Student: What is the target, and where does the binder sit on it?

Tutor: It is a DUF433 domain-containing protein. The binder, an antibody Fv, covers a helix, the loop that follows it and parts of neighbouring helices. Every structure and binding effect here comes from a computational prediction, not a measurement.

Student: The target sequence is: MNAVNHDRIVLDPAILAGKPVIRGTRLSVEFIIGLLADGWSEAAIVENYSGMAHDDVLACRRQATTRKE

The starting Fv, numbered sequentially along each chain, is: VH: EVQLVESGAEVKKPGSSVKVSCKASGGTFSTYSYSWVRQAPGQGLEWMGRIFPFYDTIRYAQKFQGRVTITADESTSTAYMELSSLRSEDTAVYYCARGGHLDDDNYREYWGQGTTVTVSS VL: QSALTQPASVSGSLGQSVTISCTGTSSDVGKIITVSWYQQHPGKAPNLMIYDSTRASGVSNRFSGSKSGNTASLTISGLQAEDEADYYCSSLPVILGLVFGGGTKLTVL

This is the structural model for those sequences.
């Protein structure tokens, strides 16, 4: 299963034990939210992490704010 | 109205601990990041760590790892910083600051008034 | 040594412009990330002026931030007496979390 909830967020058991990650990367949603919590701007994330686009950061925020279990 | 109100000044002996509180109003407490920054007399600002209550994620500055504990109590909308094994060099004003928000990239930052902690024998 | 270097002091006359620099080292913290600038008057908490080169809400357009390579700059134009304060930069290196520069005392002549 590559894309389940969002085109940009994938759950692949072979990547970080199935944690939500950004498609095409090994960057978890949890890691990106941690950077935002530290005070990183979205622009800084896009500039400093290859494969990240603004819409990927938006996807992380939405996963964090609308998560259901 | 956003306000961060810190606990009152403290005088402590070397070897003891201090726990400073930061009561937040305005907005939903857990959806913001809370940082602790200290400033010794005549010195610069020093980041100690932060907590993001929504995800219960905590980060400490390497210098304070093992001596600082940062916590939050959602029921009272209060963040806490506890510093143990106090030394005279820990004499400083301790600030809390509210920054990063869960779902808003319009960054705003609010600071408490500061808590003076004096460590003397 | 500090991960961010600022001059200890700068001065300028009323109505002039001054620039305060903030330079990261070339080690793990040499890359300046999400640089912010704070103003602090004596006895008061720091006040955020610039977040990642953007003025914070309510901050005069006399304050501007910029970044080139591993150096960030705060420029204050049209100096006023109230600008006399300590100024700190900060950066967010992944390994260290958040670091502050040593601070710069601005004197308005």
């Amino acid at each position: 299963m590559n894309a389940v909830n969002h085109d940009r967020i994938v759950l692949d058991p072979a990547i970080l034990a199935g944690k939500p990650v950004i498609r095409g990367t090994r960057l978890s949603v949890e890691f990106i939210i941690g950077l935002l919590a530290d005070g990183w701007s979205e622009a800084a994330i896009v500039e400093n992490y290859s494969g990240m686009a603004h819409d990927d950061v938006l996807a992380c925020r939405r996963q964090a704010t609308t998560r259901k279990e | 109205e956003v306000q961060l109100v810190e606990s009152g000044a403290e005088v402590k002996k070397p070897g003891s601990s201090v726990k400073v509180s930061c009561k937040a109003s305005g907005g939903t407490f857990s959806t913001y990041s809370y940082s602790w920054v200290r400033q010794a007399p005549g010195q610069g600002l020093e980041w100690m760590g932060r907590i993001f209550p929504f995800y219960d994620t905590i980060r400490y500055a390497q210098k304070f790892q093992g001596r600082v504990t940062i916590t939050a109590d959602e029921s009272t909308s209060t963040a806490y910083m506890e510093l143990s094994s106090l030394r005279s060099e820990d004499t400083a004003v301790y600030y809390c600051a509210r920054g990063g928000h869960l779902d808003d990239d319009n960054y705003r930052e609010y600071w408490g008034q500061g808590t003076t902690v004096t460590v003397s024998s | 040594q500090s991960a961010l270097t600022q001059p200890a002091s700068v001065s300028g006359s009323l109505g002039q412009s001054v620039t305060i620099s903030c330079t990261g080292t070339s080690s793990d913290v040499g890359k300046i990330i999400t640089v912010s600038w704070y103003q602090q008057h004596p006895g008061k908490a720091p006040n955020l002026m610039i977040y990642d080169s953007t003025r914070a809400s309510g901050v005069s357009n006399r304050f501007s931030g910029s970044k080139s390579g591993n150096t960030a700059s705060l420029t204050i134009s049209g100096l006023q007496a109230e600008d006399e304060a300590d100024y700190y930069c900060s950066s967010l290196p992944v390994i260290l979390g958040l670091v502050f520069g040593g601070g710069t005392k601005l004197t308005v002549l």

The first trial changes heavy F to L at position 52, in CDR-H2, where the ring rests on target A37. Does that weaken or strengthen binding?

Tutor: It strengthens predicted binding, so this becomes the incumbent, the best design so far and the base for further mutations. Leucine still meets A37, and heavy R50 gains a hydrogen bond to the target's G34 backbone. A smaller hydrophobe may let the helix settle closer.

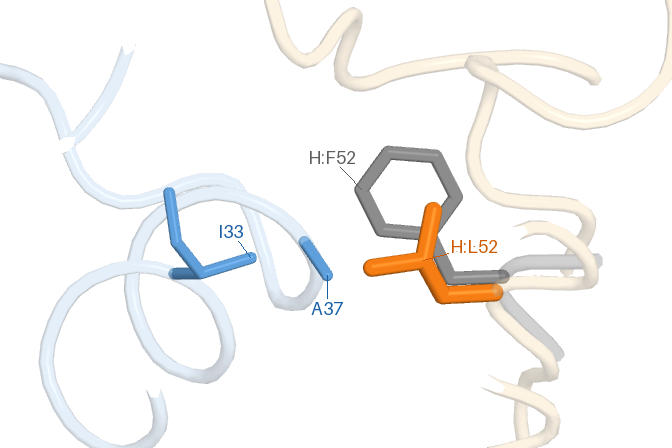
Heavy F to L at position 52 near target I33 and A37, with the old side chain gray, the new one orange and target residues blue. Throughout, dashed lines are the polar contacts of just the one model drawn; a bond that most other predictions lack is treated as absent in the text.

Student: Next come heavy L to I at position 52, against target A37, and heavy G to A at position 100, a CDR-H3 residue without a stable contact. Keep or toss?

Tutor: Toss; predicted binding worsens greatly, and no reliable pose emerges. Isoleucine's branching near the backbone might fit poorly, but either mutation could be responsible.

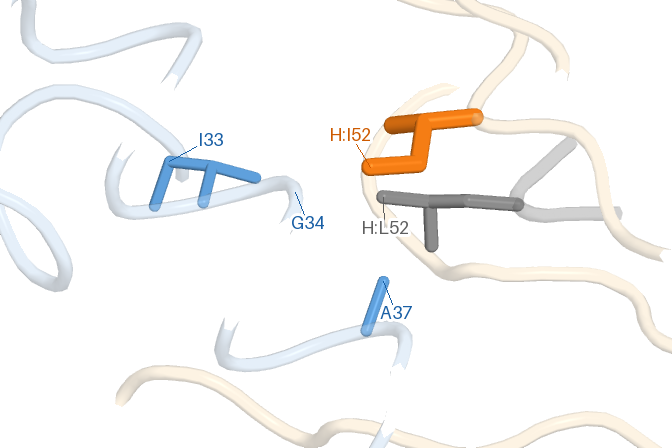
Heavy L to I at position 52, with target I33, G34 and A37.

Student: Take heavy F to R at position 54 and heavy L to R at position 102. F54 lies against target R67; L102 touches target I33 and hydrogen-bonds through its backbone to R61. Does this variant bind more tightly than the incumbent?

Tutor: No, far less tightly in the prediction, which cannot place it with confidence. Adding positive charges near target arginines plausibly causes repulsion, though the mutations aren't separated.

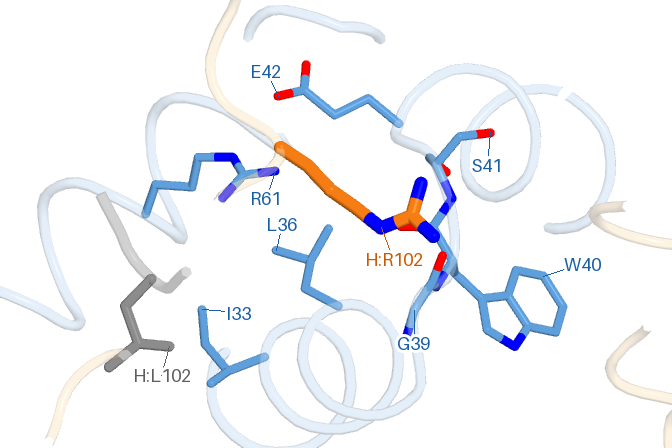
Heavy L to R at position 102, overlaid on the earlier pose, with target residues including I33, L36 and R61.

Student: In the model, does heavy L to H at position 52, the contact with target A37, tighten or loosen the complex?

Tutor: It loosens the modelled complex sharply, leaving no trustworthy pose. Phenylalanine and leucine both fit here, so polarity is a likelier problem than size: alanine's methyl group offers histidine no hydrogen bond.

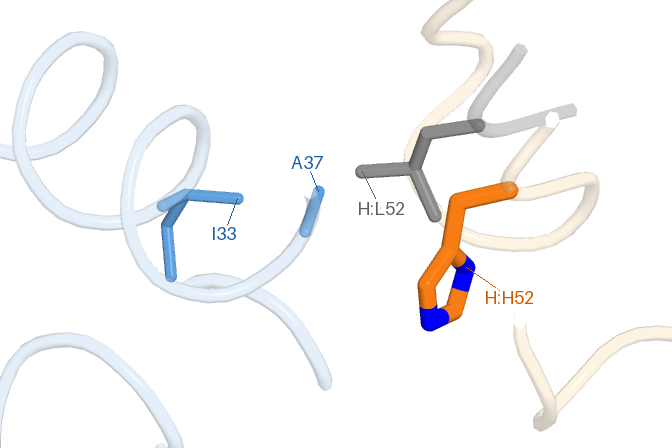
Heavy L to H at position 52, beside target I33 and A37.

Student: Light Y51, in the framework, lies against target S41 and hydrogen-bonds to the backbone of G39, W40 and S41. Does binding rise after light Y to D at position 51?

Tutor: No, predicted binding falls steeply, and the placement becomes uncertain. Aspartate is probably too short to reach that loop as tyrosine does.

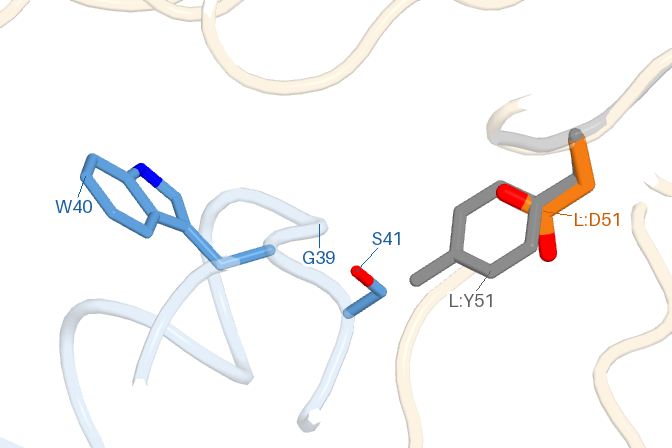
Light Y to D at position 51, overlaid on the earlier pose, with target G39, W40 and S41.

Student: Consider heavy F to W at position 54, next to target R67, with heavy H to D at position 101, whose backbone bonds to target R61. Would that outcompete the incumbent?

Tutor: Plausibly not; they look evenly matched in the model, so the incumbent stays. Tryptophan touches target A64, T65 and K68 and hydrogen-bonds to A64's backbone, perhaps just trading contacts. Heavy D101 keeps the R61 bond, which needs no particular side chain.

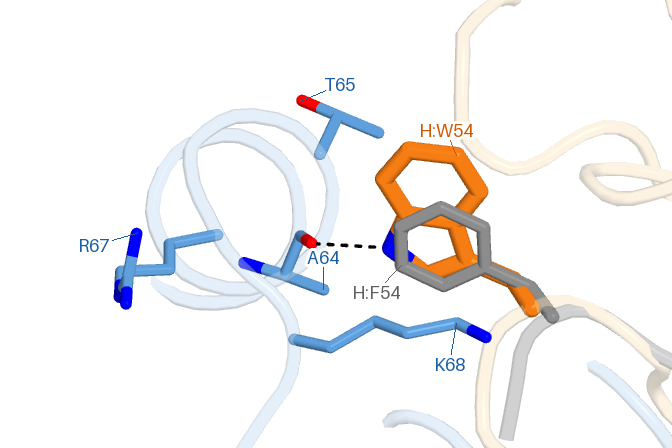
Heavy F to W at position 54, with target A64, T65, R67 and K68.

Student: Now heavy R to N at position 59 and heavy L to E at position 102. R59 forms a salt bridge with target D38, while L102 meets target I33 and R61. Is binding weakened or strengthened?

Tutor: Weakened, by prediction. Neither new residue holds a contact, and the pose shifts: heavy L52 leaves target A37, while heavy Y55 and T57 reach target E30. Losing the salt bridge and charging a hydrophobic position could both contribute.

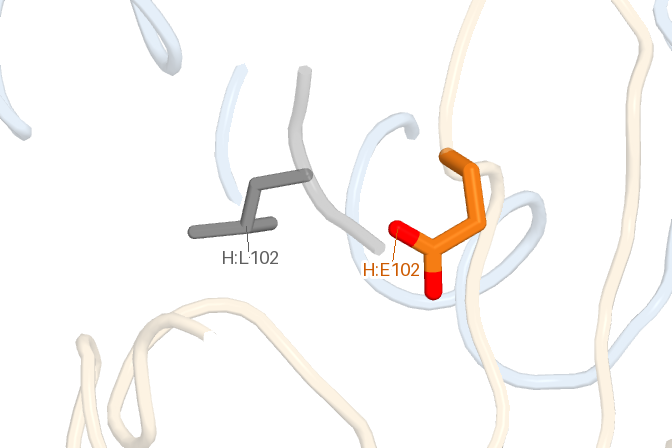
Heavy L to E at position 102, with the old binder superimposed on the new pose.

Student: What about light T to D at position 34 with light L to H at position 92? T34 touches target W40 and bonds to S41's backbone; L92 lies along target D38, G39 and W40, with a backbone bond to W40. Keep or toss?

Tutor: Toss; computed binding is much worse, with no dependable pose. Together they probably make the surface around W40 too polar, though their separate effects are unknown.

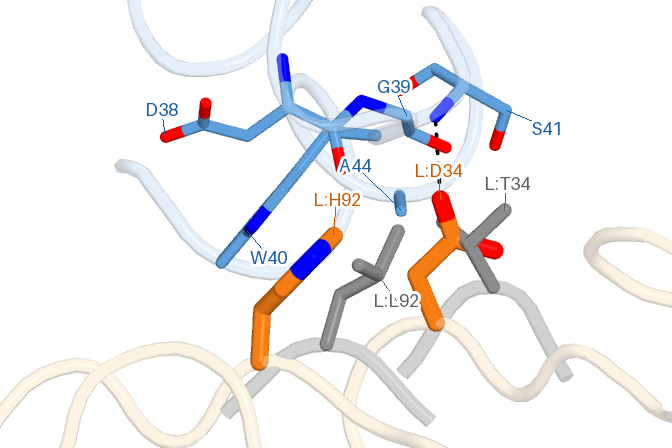
Light T to D at position 34 and L to H at position 92, around target D38, G39, W40 and S41.

Student: Heavy D105 sits near a like charge, target E42. With heavy D to Y at position 105, does the variant bind more tightly than the incumbent?

Tutor: No, it is predicted to bind less tightly. Tyrosine rests on target L58 and R61, while light L92 loses its backbone bond to target W40. Removing repulsion and adding packing sound helpful, so the contacts don't clearly explain this.

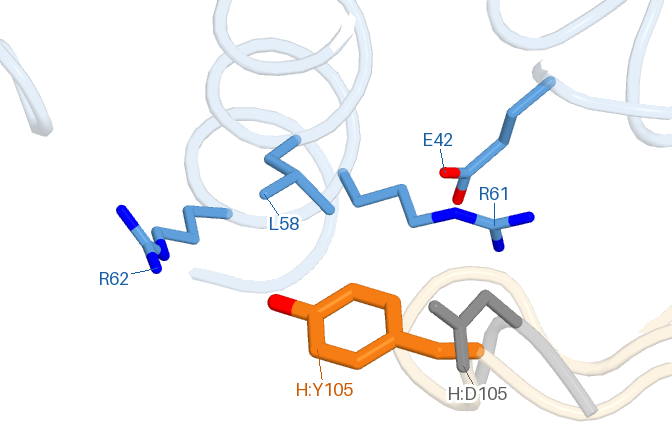
Heavy D to Y at position 105, with target E42, L58, R61 and R62.

Student: Light D52, in CDR-L2, touches and hydrogen-bonds to target S41. Does light D to G at position 52 tighten or loosen the modelled complex?

Tutor: It loosens it greatly, and the model finds no convincing arrangement. Glycine removes the carboxylate that suits serine's hydroxyl and may also make the loop floppier.

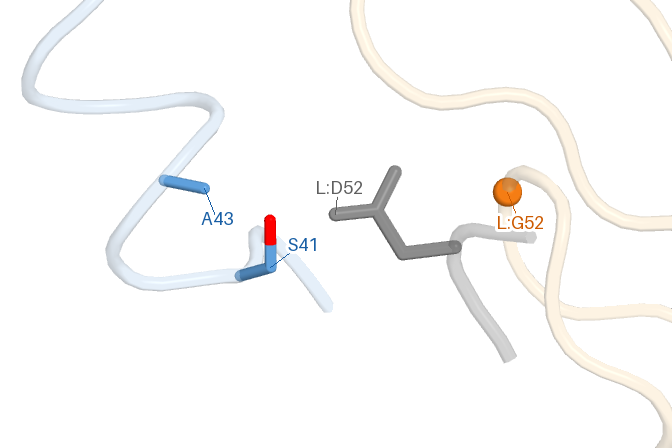
Light D to G at position 52, near target S41 and A43.

Student: Tell me whether binding rises after heavy F to I at position 54 and heavy G to F at position 100. F54 touches target R67, and G100 has no consistent partner.

Tutor: Yes, predicted binding rises, and both mutations enter the incumbent. Heavy I54 touches target K68, and F100 covers target I33, L36 and A37. Burying that hydrophobic patch is an appealing explanation, but neither mutation is tested alone. Light L92 loses its bond to target W40 here too, so that bond seems dispensable.

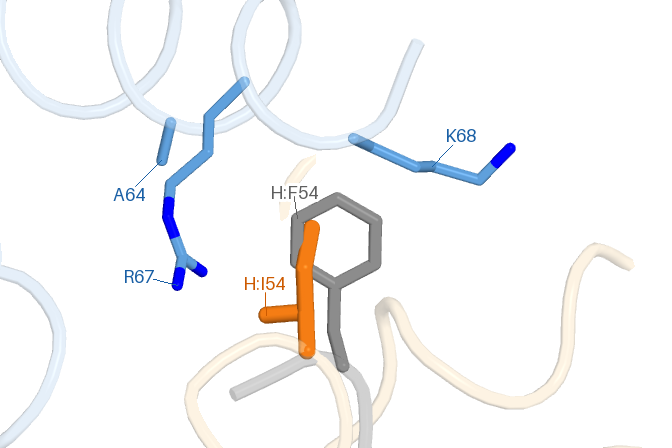
Heavy F to I at position 54, with target A64, R67 and K68.

Student: Next are heavy S to K at position 33, in CDR-H1, and heavy I to L at position 54. S33 touches target A37 and bonds to its backbone; I54 meets target K68. Would this outcompete the incumbent?

Tutor: No, it would be expected to lose. Lysine keeps the A37 contacts, leucine only grazes target A64, and heavy R50 loses its bond to target G34. Despite gains elsewhere, lysine's bulk or leucine's looser packing may impair the fit.

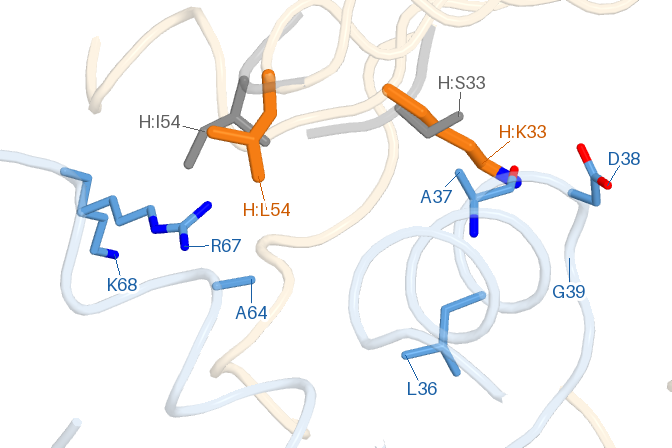
Heavy S to K at position 33 and I to L at position 54, with target residues including A37, A64 and K68.

Student: Heavy L102 now nestles among target I33, R61, A64 and T65. Does heavy L to T at position 102 weaken or strengthen binding?

Tutor: It weakens it in the model. Threonine touches A64 and hydrogen-bonds to T65 but gives up I33 and R61. This spot seems to prefer a larger nonpolar side chain, consistent with the arginine and glutamate trials.

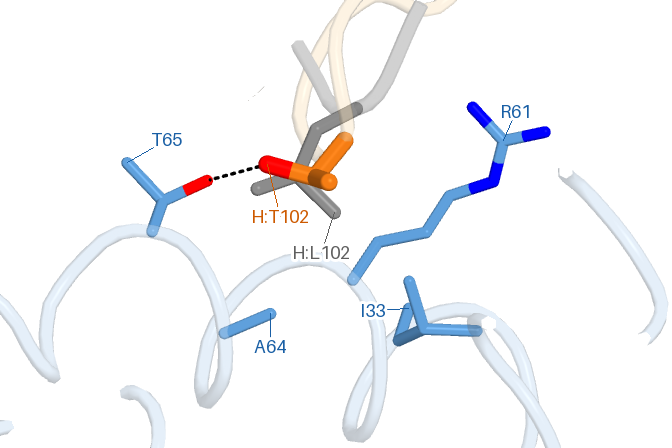
Heavy L to T at position 102, among target I33, R61, A64 and T65.

Student: Heavy Y55 contacts target E30, I33, A64 and R67. Heavy Y to I at position 55: keep or toss?

Tutor: Keep; predicted binding improves, giving a new incumbent. Isoleucine touches only target I33, while heavy R50 adds packing against target D38 and heavy D105 gains a salt bridge to target R61. Some other contacts disappear, but a compact hydrophobe may let those charged pairs seat better.

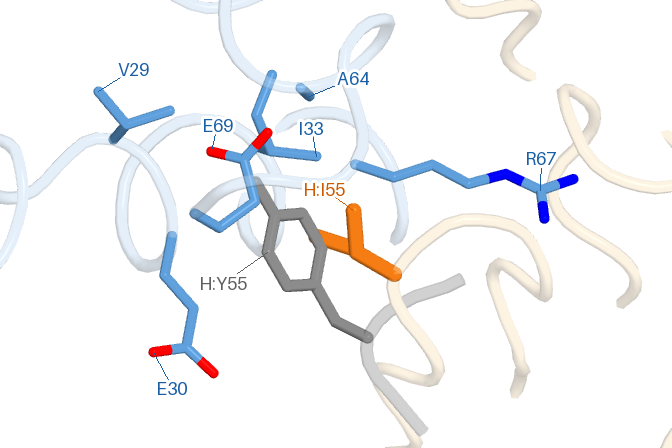
Heavy Y to I at position 55, with target residues including E30, I33, A64 and R67.

Student: Heavy D104 bonds through its backbone to target R61. With heavy D to M at position 104, does the variant bind more tightly than the incumbent?

Tutor: No, about as tightly by prediction, so the incumbent stays. Methionine preserves the backbone bond, which probably explains the tolerance.

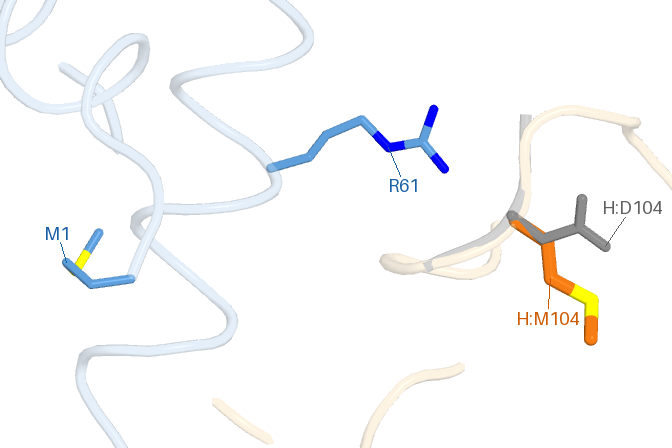
Heavy D to M at position 104, near target M1 and R61.

Student: Which design comes out best overall?

Tutor: The one carrying heavy L52, I54, I55 and F100. Its predicted binding is far better than the starting design's, with moderate confidence in the interface.

Its sequence is: VH: EVQLVESGAEVKKPGSSVKVSCKASGGTFSTYSYSWVRQAPGQGLEWMGRILPIIDTIRYAQKFQGRVTITADESTSTAYMELSSLRSEDTAVYYCARGFHLDDDNYREYWGQGTTVTVSS VL: QSALTQPASVSGSLGQSVTISCTGTSSDVGKIITVSWYQQHPGKAPNLMIYDSTRASGVSNRFSGSKSGNTASLTISGLQAEDEADYYCSSLPVILGLVFGGGTKLTVL

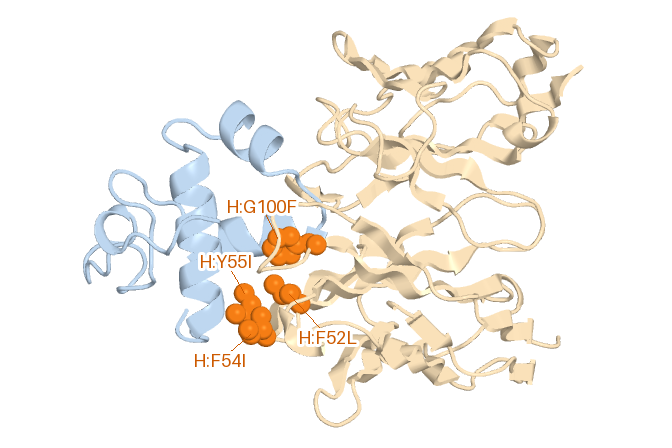
The whole final complex, with the target pale blue, the binder pale orange and side chains that differ from the start as orange spheres.

Student: So what does this target want from a binder?

Tutor: The predictions favor nonpolar cover for target I33, L36 and A37, supplied by heavy I55, F100 and L52. Alongside, small heavy S33 bonds to the target backbone, and heavy R50 and R59 pair with target D38.

At the target's G39 to S41 loop, they favor light Y51 and D52 for hydrogen bonding, with light I33, T34, L92 and V94 surrounding target W40. From target R61 to R67, they favor hydrophobic heavy L102 and I54, acidic heavy D105, and CDR-H3 backbone bonds to R61; the side chains at heavy 101 and 104 look more forgiving.

They argue against polar replacements at heavy 52 and 102, shortening light 51 or 52, and assuming that more contacts mean a better design.